Design review of an antibody Fv against a bacterial DUF433 protein

A loop arginine, gripped by both antibody chains, is the most distinctive residue of this site on a bacterial DUF433 domain-containing protein. All structures and binding effects described here are computed, not measured.

Target: MTAELVDAIPLSRDAHGVYRIGGNRVTLDLVVRAFNRGATPEEIAQDFPSLQLPDIYQVIGYYLKHGTELAEYFDRRNREEQQMLEAHREEWSPRGLRERLLARRPNR

Starting design: VH: QVQLVQSGAEVKKPGASVKVSCKASGYSITDLYMHWVRQAPGQGLEWIGEFDPEDGETNYNEKFKSKATMTVDTSTNTAYMELSSLRSEDTAVYYCASTFPDLGFGSPLYWGQGTLVTVSS VL: DIQMTQSPSSLSASVGDRVTITCSASSSRGFIYWYQQKPGKAPKLLIYDGDRLLSGVPSRFSGSGSGTDYTFTISSLQPEDIATYYCQQSNDDSFTFGQGTKVEIK

The two are predicted to dock like this:
């Protein structure tokens, strides 16, 4: 009999559709951002003490193999992030005040 | 619109307790981590702790572990922080702040207006 | 425990000047965030993940750096930029603010 080695990738989706690593609060997004900025898995493990180094390597390996599958996930995550940031945007911008004032004028 | 609205200023004597509320609107308090931060007059920002609303876990700055107790009431969409055994050095503005979900521990994005707690004899 | 050393503690510059604030961590851990706080107001997040600008924040603000050393820059100081600026580092078990940098106009 031949037995194959099978390891599950330590990624799970939470109730909001966010991939998290090893059942921890750390997201796939955070690890991939760090990796793409040049961090090694060892440096990532220092940055996130709750993560196990083997899980980081497995997740990065999965990312490198499945870029197309994950591209839609990251696009959705980026849109959600931008929506959250846009809801905050008017706090810093006089444009938001100007737009509200202009909306009250009939010929604009 | 995401808003965090805190309870009003408090004046307390040394040894008393105070409970500061932080009501969230525009989102469910169970969706985002809640942080508490304080700022003594003329001083910098000091992190007190965080609350994970998904599993109820708390993570306190060691300095505040015996001083602060953080809770939430999901039925009123309100977070609370109780400070016990108040001393004059606990005089500060106390902020609640929600963090971005994808960071999990990350950057407080939405801040309450602050609650001044004054401890004086 | 991460210690954050922010420099300078205060500065004074003219309108239009380039302003630079540095933040050094005692070890390479977590991510860096930059906040603006005006007197009597809550802090506002400007930059997350070291260099990512929040939507609606003016492009004259920027962040850079890696490892233990991070820089916050205002490319052309404006009168409305008078504030105290904080760096903050966090990871999955700790949060630490720098002591702040007060920015004033000459």
């Amino acid at each position: 009999m031949t037995a194959e080695l099978v390891d599950a990738i330590p990624l799970s989706r939470d109730a909001h559709g966010v991939y998290r690593i090893g059942g921890n609060r750390v997201t796939l997004d955070l690890v991939v951002r760090a990796f793409n900025r040049g961090a090694t898995p060892e440096e990532i493990a220092q940055d996130f003490p709750s993560l196990q180094l083997p899980d980081i390597y497995q997740v990065i390996g999965y990312y490198l193999k499945h870029g197309t599958e994950l591209a839609e996930y990251f696009d959705r995550r980026n849109r959600e992030e931008q929506q959250m940031l846009e809801a905050h945007r008017e706090e810093w911008s006089p444009r938001g005040l100007r737009e509200r004032l202009l909306a009250r004028r009939p010929n604009r | 619109q995401v808003q965090l609205v805190q309870s009003g200023a408090e004046v307390k004597k040394p040894g008393a307790s105070v409970k500061v509320s932080c009501k969230a609107s525009g989102y469910s308090i169970t969706d985002l981590y809640m942080h508490w931060v304080r700022q003594a007059p003329g001083q910098g920002l000091e992190w007190i702790g965080e609350f994970d609303p998904e599993d109820g876990e708390t993570n306190y700055n060691e300095k505040f572990k015996s001083k602060a107790t953080m809770t939430v009431d999901t039925s009123t969409n309100t977070a609370y922080m109780e400070l016990s055994s108040l001393r004059s050095e606990d005089t500060a503005v106390y902020y609640c702040a929600s963090t971005f979900p994808d960071l999990g521990f990350g950057s407080p994005l939405y801040w309450g207006q602050g609650t001044l707690v004054t401890v004086s004899s | 425990d991460i210690q954050m050393t922010q420099s300078p503690s205060s500065l004074s510059a003219s309108v239009g000047d380039r302003v630079t604030i540095t933040c050094s961590a005692s070890s390479s851990r977590g991510f860096i965030y930059w906040y603006q706080q005006k007197p009597g107001k809550a802090p506002k997040l400007l930059i997350y993940d070291g260099d990512r600008l929040l939507s609606g924040v003016p492009s004259r603000f920027s962040g850079s750096g890696s490892g233990t050393d991070y820089t916050f820059t205002i490319s052309s100081l404006q009168p409305e930029d008078i504030a105290t600026y904080y760096c903050q580092q966090s990871n999955d078990d700790s949060f630490t603010f720098g002591q702040g940098t007060k920015v004033e106009i000459k």

Binder residues are marked HC (heavy chain) or LC (light chain) and numbered sequentially along each chain, while unmarked residues are the target's. At the start, that arginine, Arg25, forms a salt bridge with HC Glu50, near a hydrophobic patch of Val26, Leu30 and Phe48.

Variant 1. Changing HC phenylalanine 100 to tyrosine and LC tyrosine 48 to phenylalanine leaves predicted binding about the same. HC Tyr100 stays against Met84 but leaves Glu81. LC Phe48 still rests on Glu81 and Leu85 but lacks the hydroxyl that bonds to Glu81, suggesting that this bond is dispensable. Neither substitution is kept.

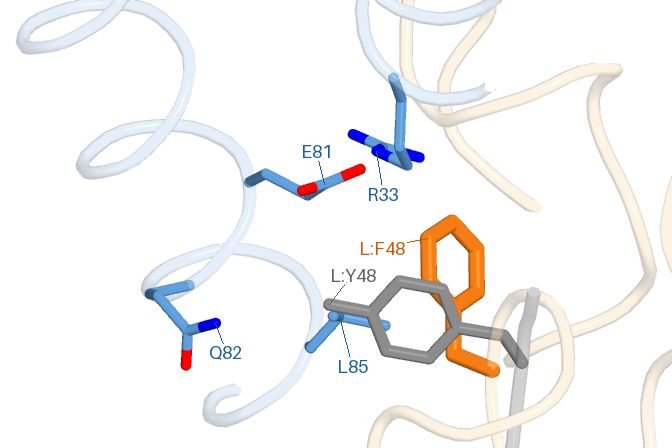
LC tyrosine 48 to phenylalanine near Arg33, Glu81 and Leu85, with the old side chain gray, the new one orange and target residues blue. These views use one predicted model apiece and draw its polar contacts as dashes; the discussion ignores those that don't recur across predictions.

Variant 2. HC aspartate 31 to valine makes no appreciable difference to predicted binding. Valine gives up the hydrogen bond to His16 and finds no lasting partner, so that bond seems to add little here. The starting design stays.

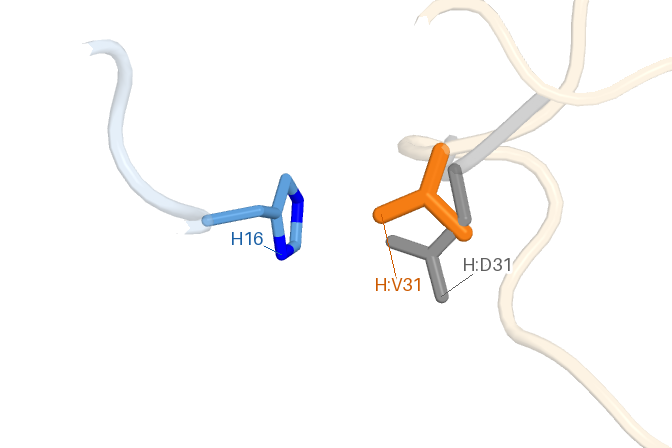
HC aspartate 31 to valine, beside His16.

Variant 3. With HC phenylalanine 100 to glutamine, the Fv is predicted to bind about as tightly as before. Like tyrosine, glutamine keeps Met84 and loses Glu81, so an aromatic ring appears optional. The substitution is not retained.

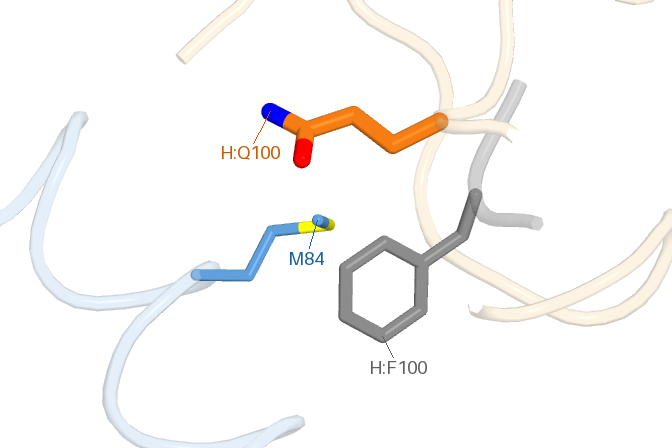
HC phenylalanine 100 to glutamine near Met84, with the old binder overlaid on the new pose.

Variant 4. LC glycine 30 to serine gives a design predicted to bind more tightly. Glycine offers Asp47 only a backbone hydrogen bond, to which serine adds a side-chain bond and a backbone bond to Arg37. Neighboring LC Phe31 also settles against Arg33 and Ala34. A small hydroxyl donor plausibly suits the Asp47 carboxylate, and this becomes the best design so far.

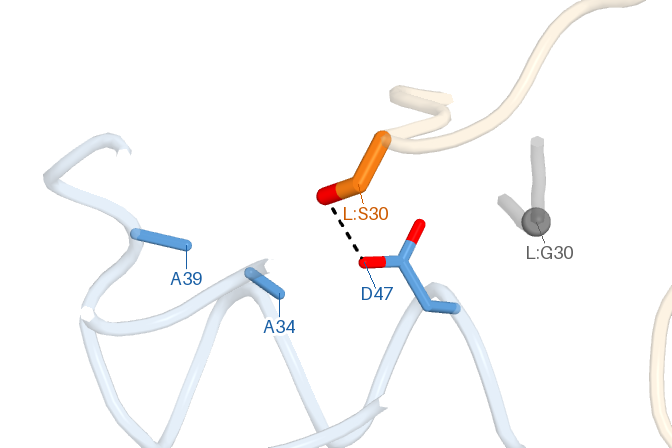
LC glycine 30 to serine near Ala34, Ala39 and Asp47, with the old binder overlaid on the new pose.

Variant 5. Combining LC serine 30 to valine with LC aspartate 49 to asparagine yields an Fv predicted to bind far more weakly. The complex cannot be modelled reliably, so its contacts are unknown. Valine lacks the hydroxyl for Asp47, and asparagine lacks the charge for the salt bridge to Arg33. Either loss could matter, and both substitutions are dropped.

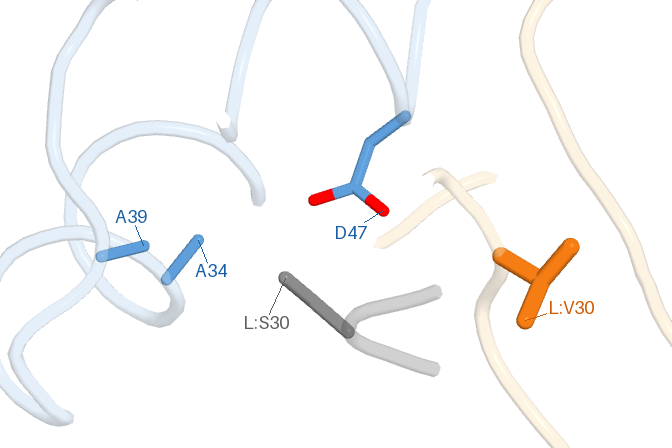
LC serine 30 to valine near Ala34, Ala39 and Asp47, with the variant placed on the earlier pose.

Variant 6. After LC aspartate 92 to tyrosine, the design is predicted to bind more tightly. Aspartate lies against Val26 and Phe48 and hydrogen-bonds to Ser50, whereas tyrosine spreads over Arg25, Val26 and Leu30. A ring probably suits this largely hydrophobic surface better than a charge does. Elsewhere, HC Asp102 gains a salt bridge to Arg20. The tyrosine is carried forward.

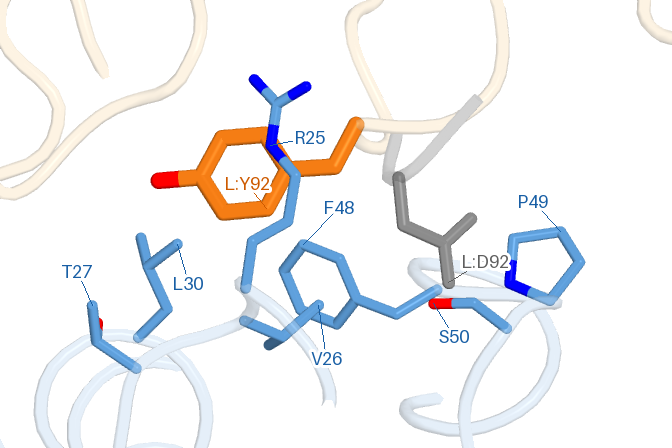
LC aspartate 92 to tyrosine among Arg25, Val26, Leu30, Phe48 and Ser50.

Variant 7. The variant with LC arginine 29 to histidine is predicted to bind much more weakly. Arginine donates a hydrogen bond to the Gln46 backbone, which the shorter histidine may not reach, although no dependable structure emerges to check this. Arginine stays.

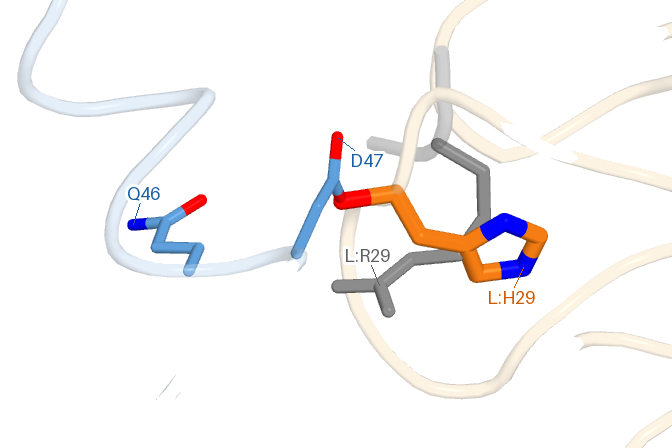
LC arginine 29 to histidine, beside Gln46 and Asp47.

Variant 8. Pairing LC phenylalanine 31 to leucine with LC tyrosine 92 to aspartate produces a design predicted to bind far more weakly. Leucine holds Leu30 and Phe48 but loses Arg33 and Ala34, while aspartate regains Ser50 and leaves Leu30. Variant 6 suggests that removing the tyrosine explains some of the decline, but the leucine's share is unresolved. Both rings are retained.

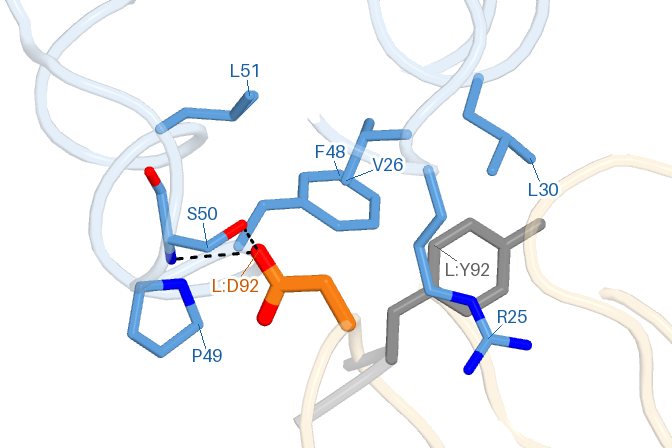
LC tyrosine 92 to aspartate among Arg25, Val26, Leu30, Phe48 and Ser50.

Variant 9. With LC aspartate 51 to glutamate and LC tyrosine 92 to asparagine, the Fv is predicted to bind more weakly. Either acid at LC position 51 only grazes Arg37. LC Asn92 hydrogen-bonds to Asn24 and Ser50 but loses Leu30, again suggesting that polar bonds do not replace the ring's packing. Neither substitution is kept.

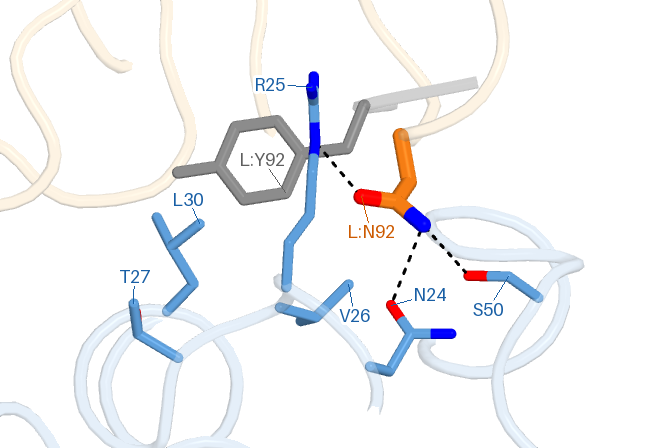
LC tyrosine 92 to asparagine near Asn24, Arg25, Val26, Leu30 and Ser50.

Variant 10. HC aspartate 102 to alanine and HC glycine 104 to histidine together give a variant predicted to bind more tightly. Alanine forfeits the Arg20 salt bridge, but removes a negative charge near Asp14 and touches Met84. Where glycine makes only backbone bonds, histidine fits against Asp29, Leu30, Arg33 and Glu81, hydrogen-bonding to Arg33 and Glu81. Reduced repulsion, fuller packing or both may be responsible, and the pair joins the best design so far.

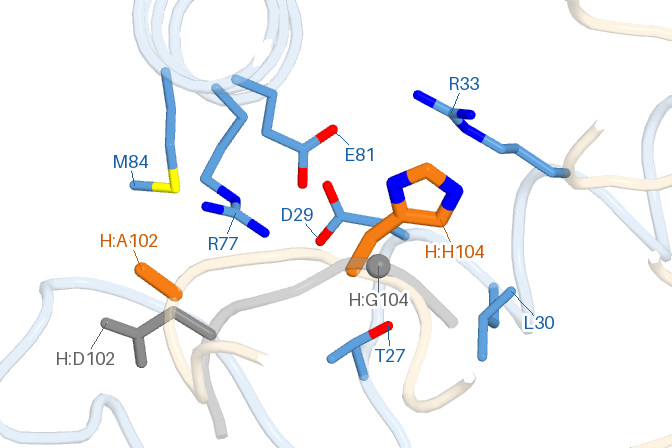
HC glycine 104 to histidine and HC aspartate 102 to alanine, with Asp29, Leu30, Arg33, Arg77, Glu81 and Met84.

Variant 11. A design carrying LC phenylalanine 31 to leucine and LC arginine 52 to glutamine is predicted to bind more weakly. Glutamine removes a positive charge near Arg33, which ought to help, but leucine loses Arg33, Ala34 and Arg37 while picking up Phe48. The missing ring is the likelier cause, though it is not tested alone. Both substitutions are discarded.

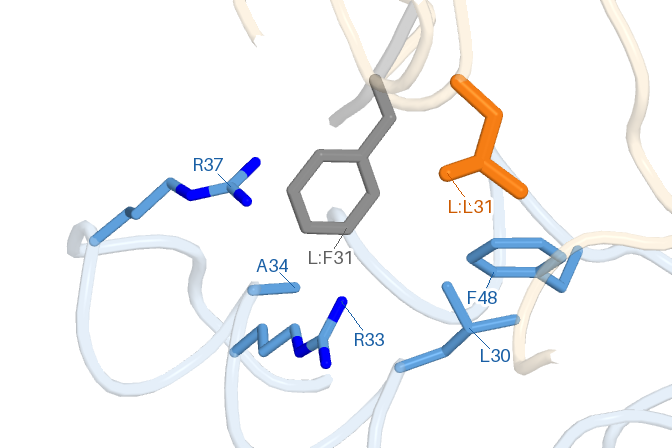
LC phenylalanine 31 to leucine among Leu30, Arg33, Ala34, Arg37 and Phe48.

Variant 12. On changing LC isoleucine 32 to leucine, the Fv is predicted to bind far more weakly. Neither residue holds a target contact, so direct interactions do not explain this. The binder shifts, and HC Pro101, HC Leu103 and HC His104 lose contacts, hinting that isoleucine supports the binding loops from within. It stays in place.

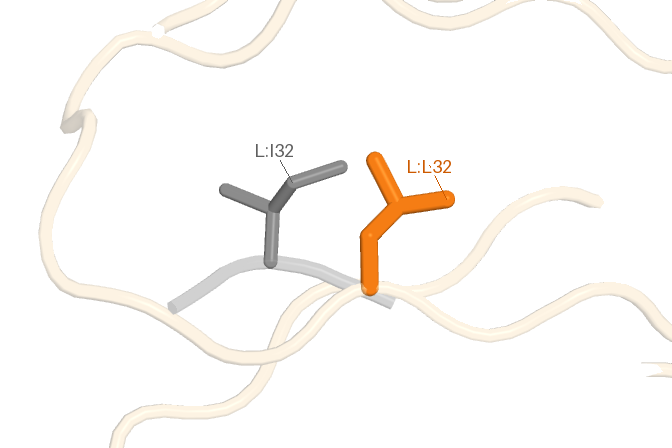
LC isoleucine 32 to leucine, with no target residue near enough to show.

Variant 13. HC leucine 109 to lysine, together with LC serine 30 to valine, results in a design predicted to bind much more weakly. No trustworthy model of the complex is obtained. HC Leu109 only brushes Leu85, whereas LC Ser30 bonds to Asp47. The valine shared with variant 5 is suspect, but lysine may contribute too, and neither is kept.

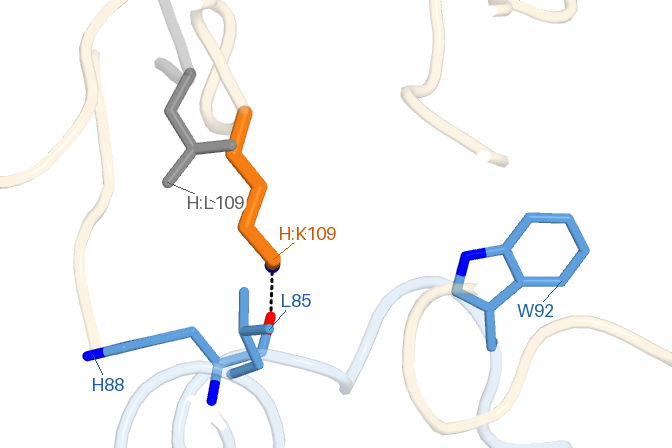
HC leucine 109 to lysine near Leu85, His88 and Trp92.

Variant 14. With HC tyrosine 110 to asparagine and LC aspartate 93 to leucine, the Fv is predicted to bind more tightly. Asparagine trades packing against His88 and Glu91 for a hydrogen bond to His88. Leucine lies against Pro49 and Ser50, which aspartate scarcely reaches, and plausibly suits the nonpolar proline ring. Their contributions cannot be separated, and both are carried forward.

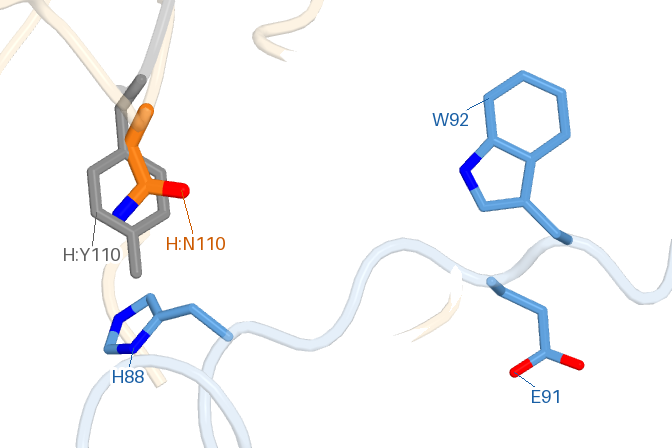
HC tyrosine 110 to asparagine near His88, Glu91 and Trp92.

Variant 15. The combination of HC aspartate 31 to threonine and LC serine 30 to glycine is predicted to bind far more weakly. Threonine lets go of His16, and glycine keeps only a faint contact with Asp47. Variants 2 and 4 point to the lost serine as the main cause, although the surrounding design has since changed. Neither substitution is adopted.

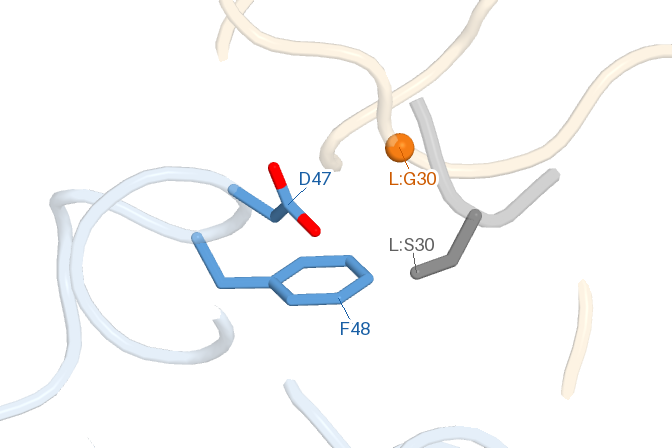
LC serine 30 to glycine near Asp47 and Phe48, with the old binder overlaid on the new pose.

The best design overall is variant 14, which has a confidently modelled interface and is predicted to bind far more tightly than the start. It carries LC Ser30, LC Tyr92, LC Leu93, HC Ala102, HC His104 and HC Asn110.

Final design: VH: QVQLVQSGAEVKKPGASVKVSCKASGYSITDLYMHWVRQAPGQGLEWIGEFDPEDGETNYNEKFKSKATMTVDTSTNTAYMELSSLRSEDTAVYYCASTFPALHFGSPLNWGQGTLVTVSS VL: DIQMTQSPSSLSASVGDRVTITCSASSSRSFIYWYQQKPGKAPKLLIYDGDRLLSGVPSRFSGSGSGTDYTFTISSLQPEDIATYYCQQSNYLSFTFGQGTKVEIK

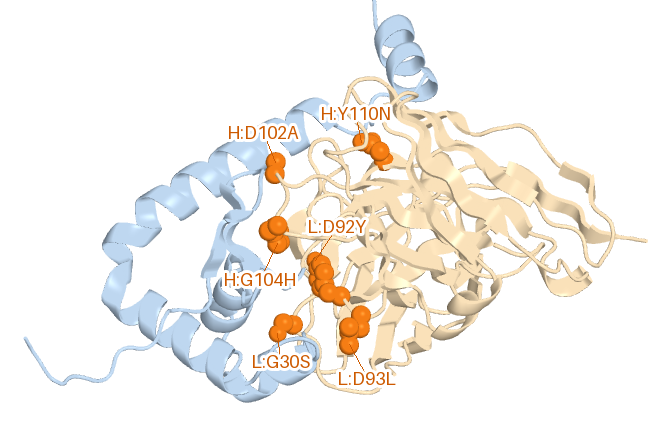
The final complex, with the target pale blue, the binder pale orange and side chains that differ from the start as orange spheres.

Against this target, the predictions most clearly favor a small hydrogen-bond donor at LC position 30 for Asp47 and an aromatic ring at LC position 92 over Arg25, Val26, Leu30 and Phe48. They also favor keeping LC Arg29 by the Gln46 backbone and LC Ile32 behind the interface. Paired substitutions give less certain support to LC Phe31 on Arg33 and Ala34, a nonpolar LC Leu93 on Pro49, a small neutral HC Ala102, HC His104 between Arg33 and Glu81, and a polar HC Asn110 beside His88.

The salt bridges from HC Glu50 to Arg25 and LC Asp49 to Arg33 persist, though neither is tested alone, and HC position 100 tolerates tyrosine or glutamine. The predictions argue against glycine and probably valine at LC position 30, against small polar residues at LC position 92, and against assuming that a conservative substitution is safe because it makes no target contact.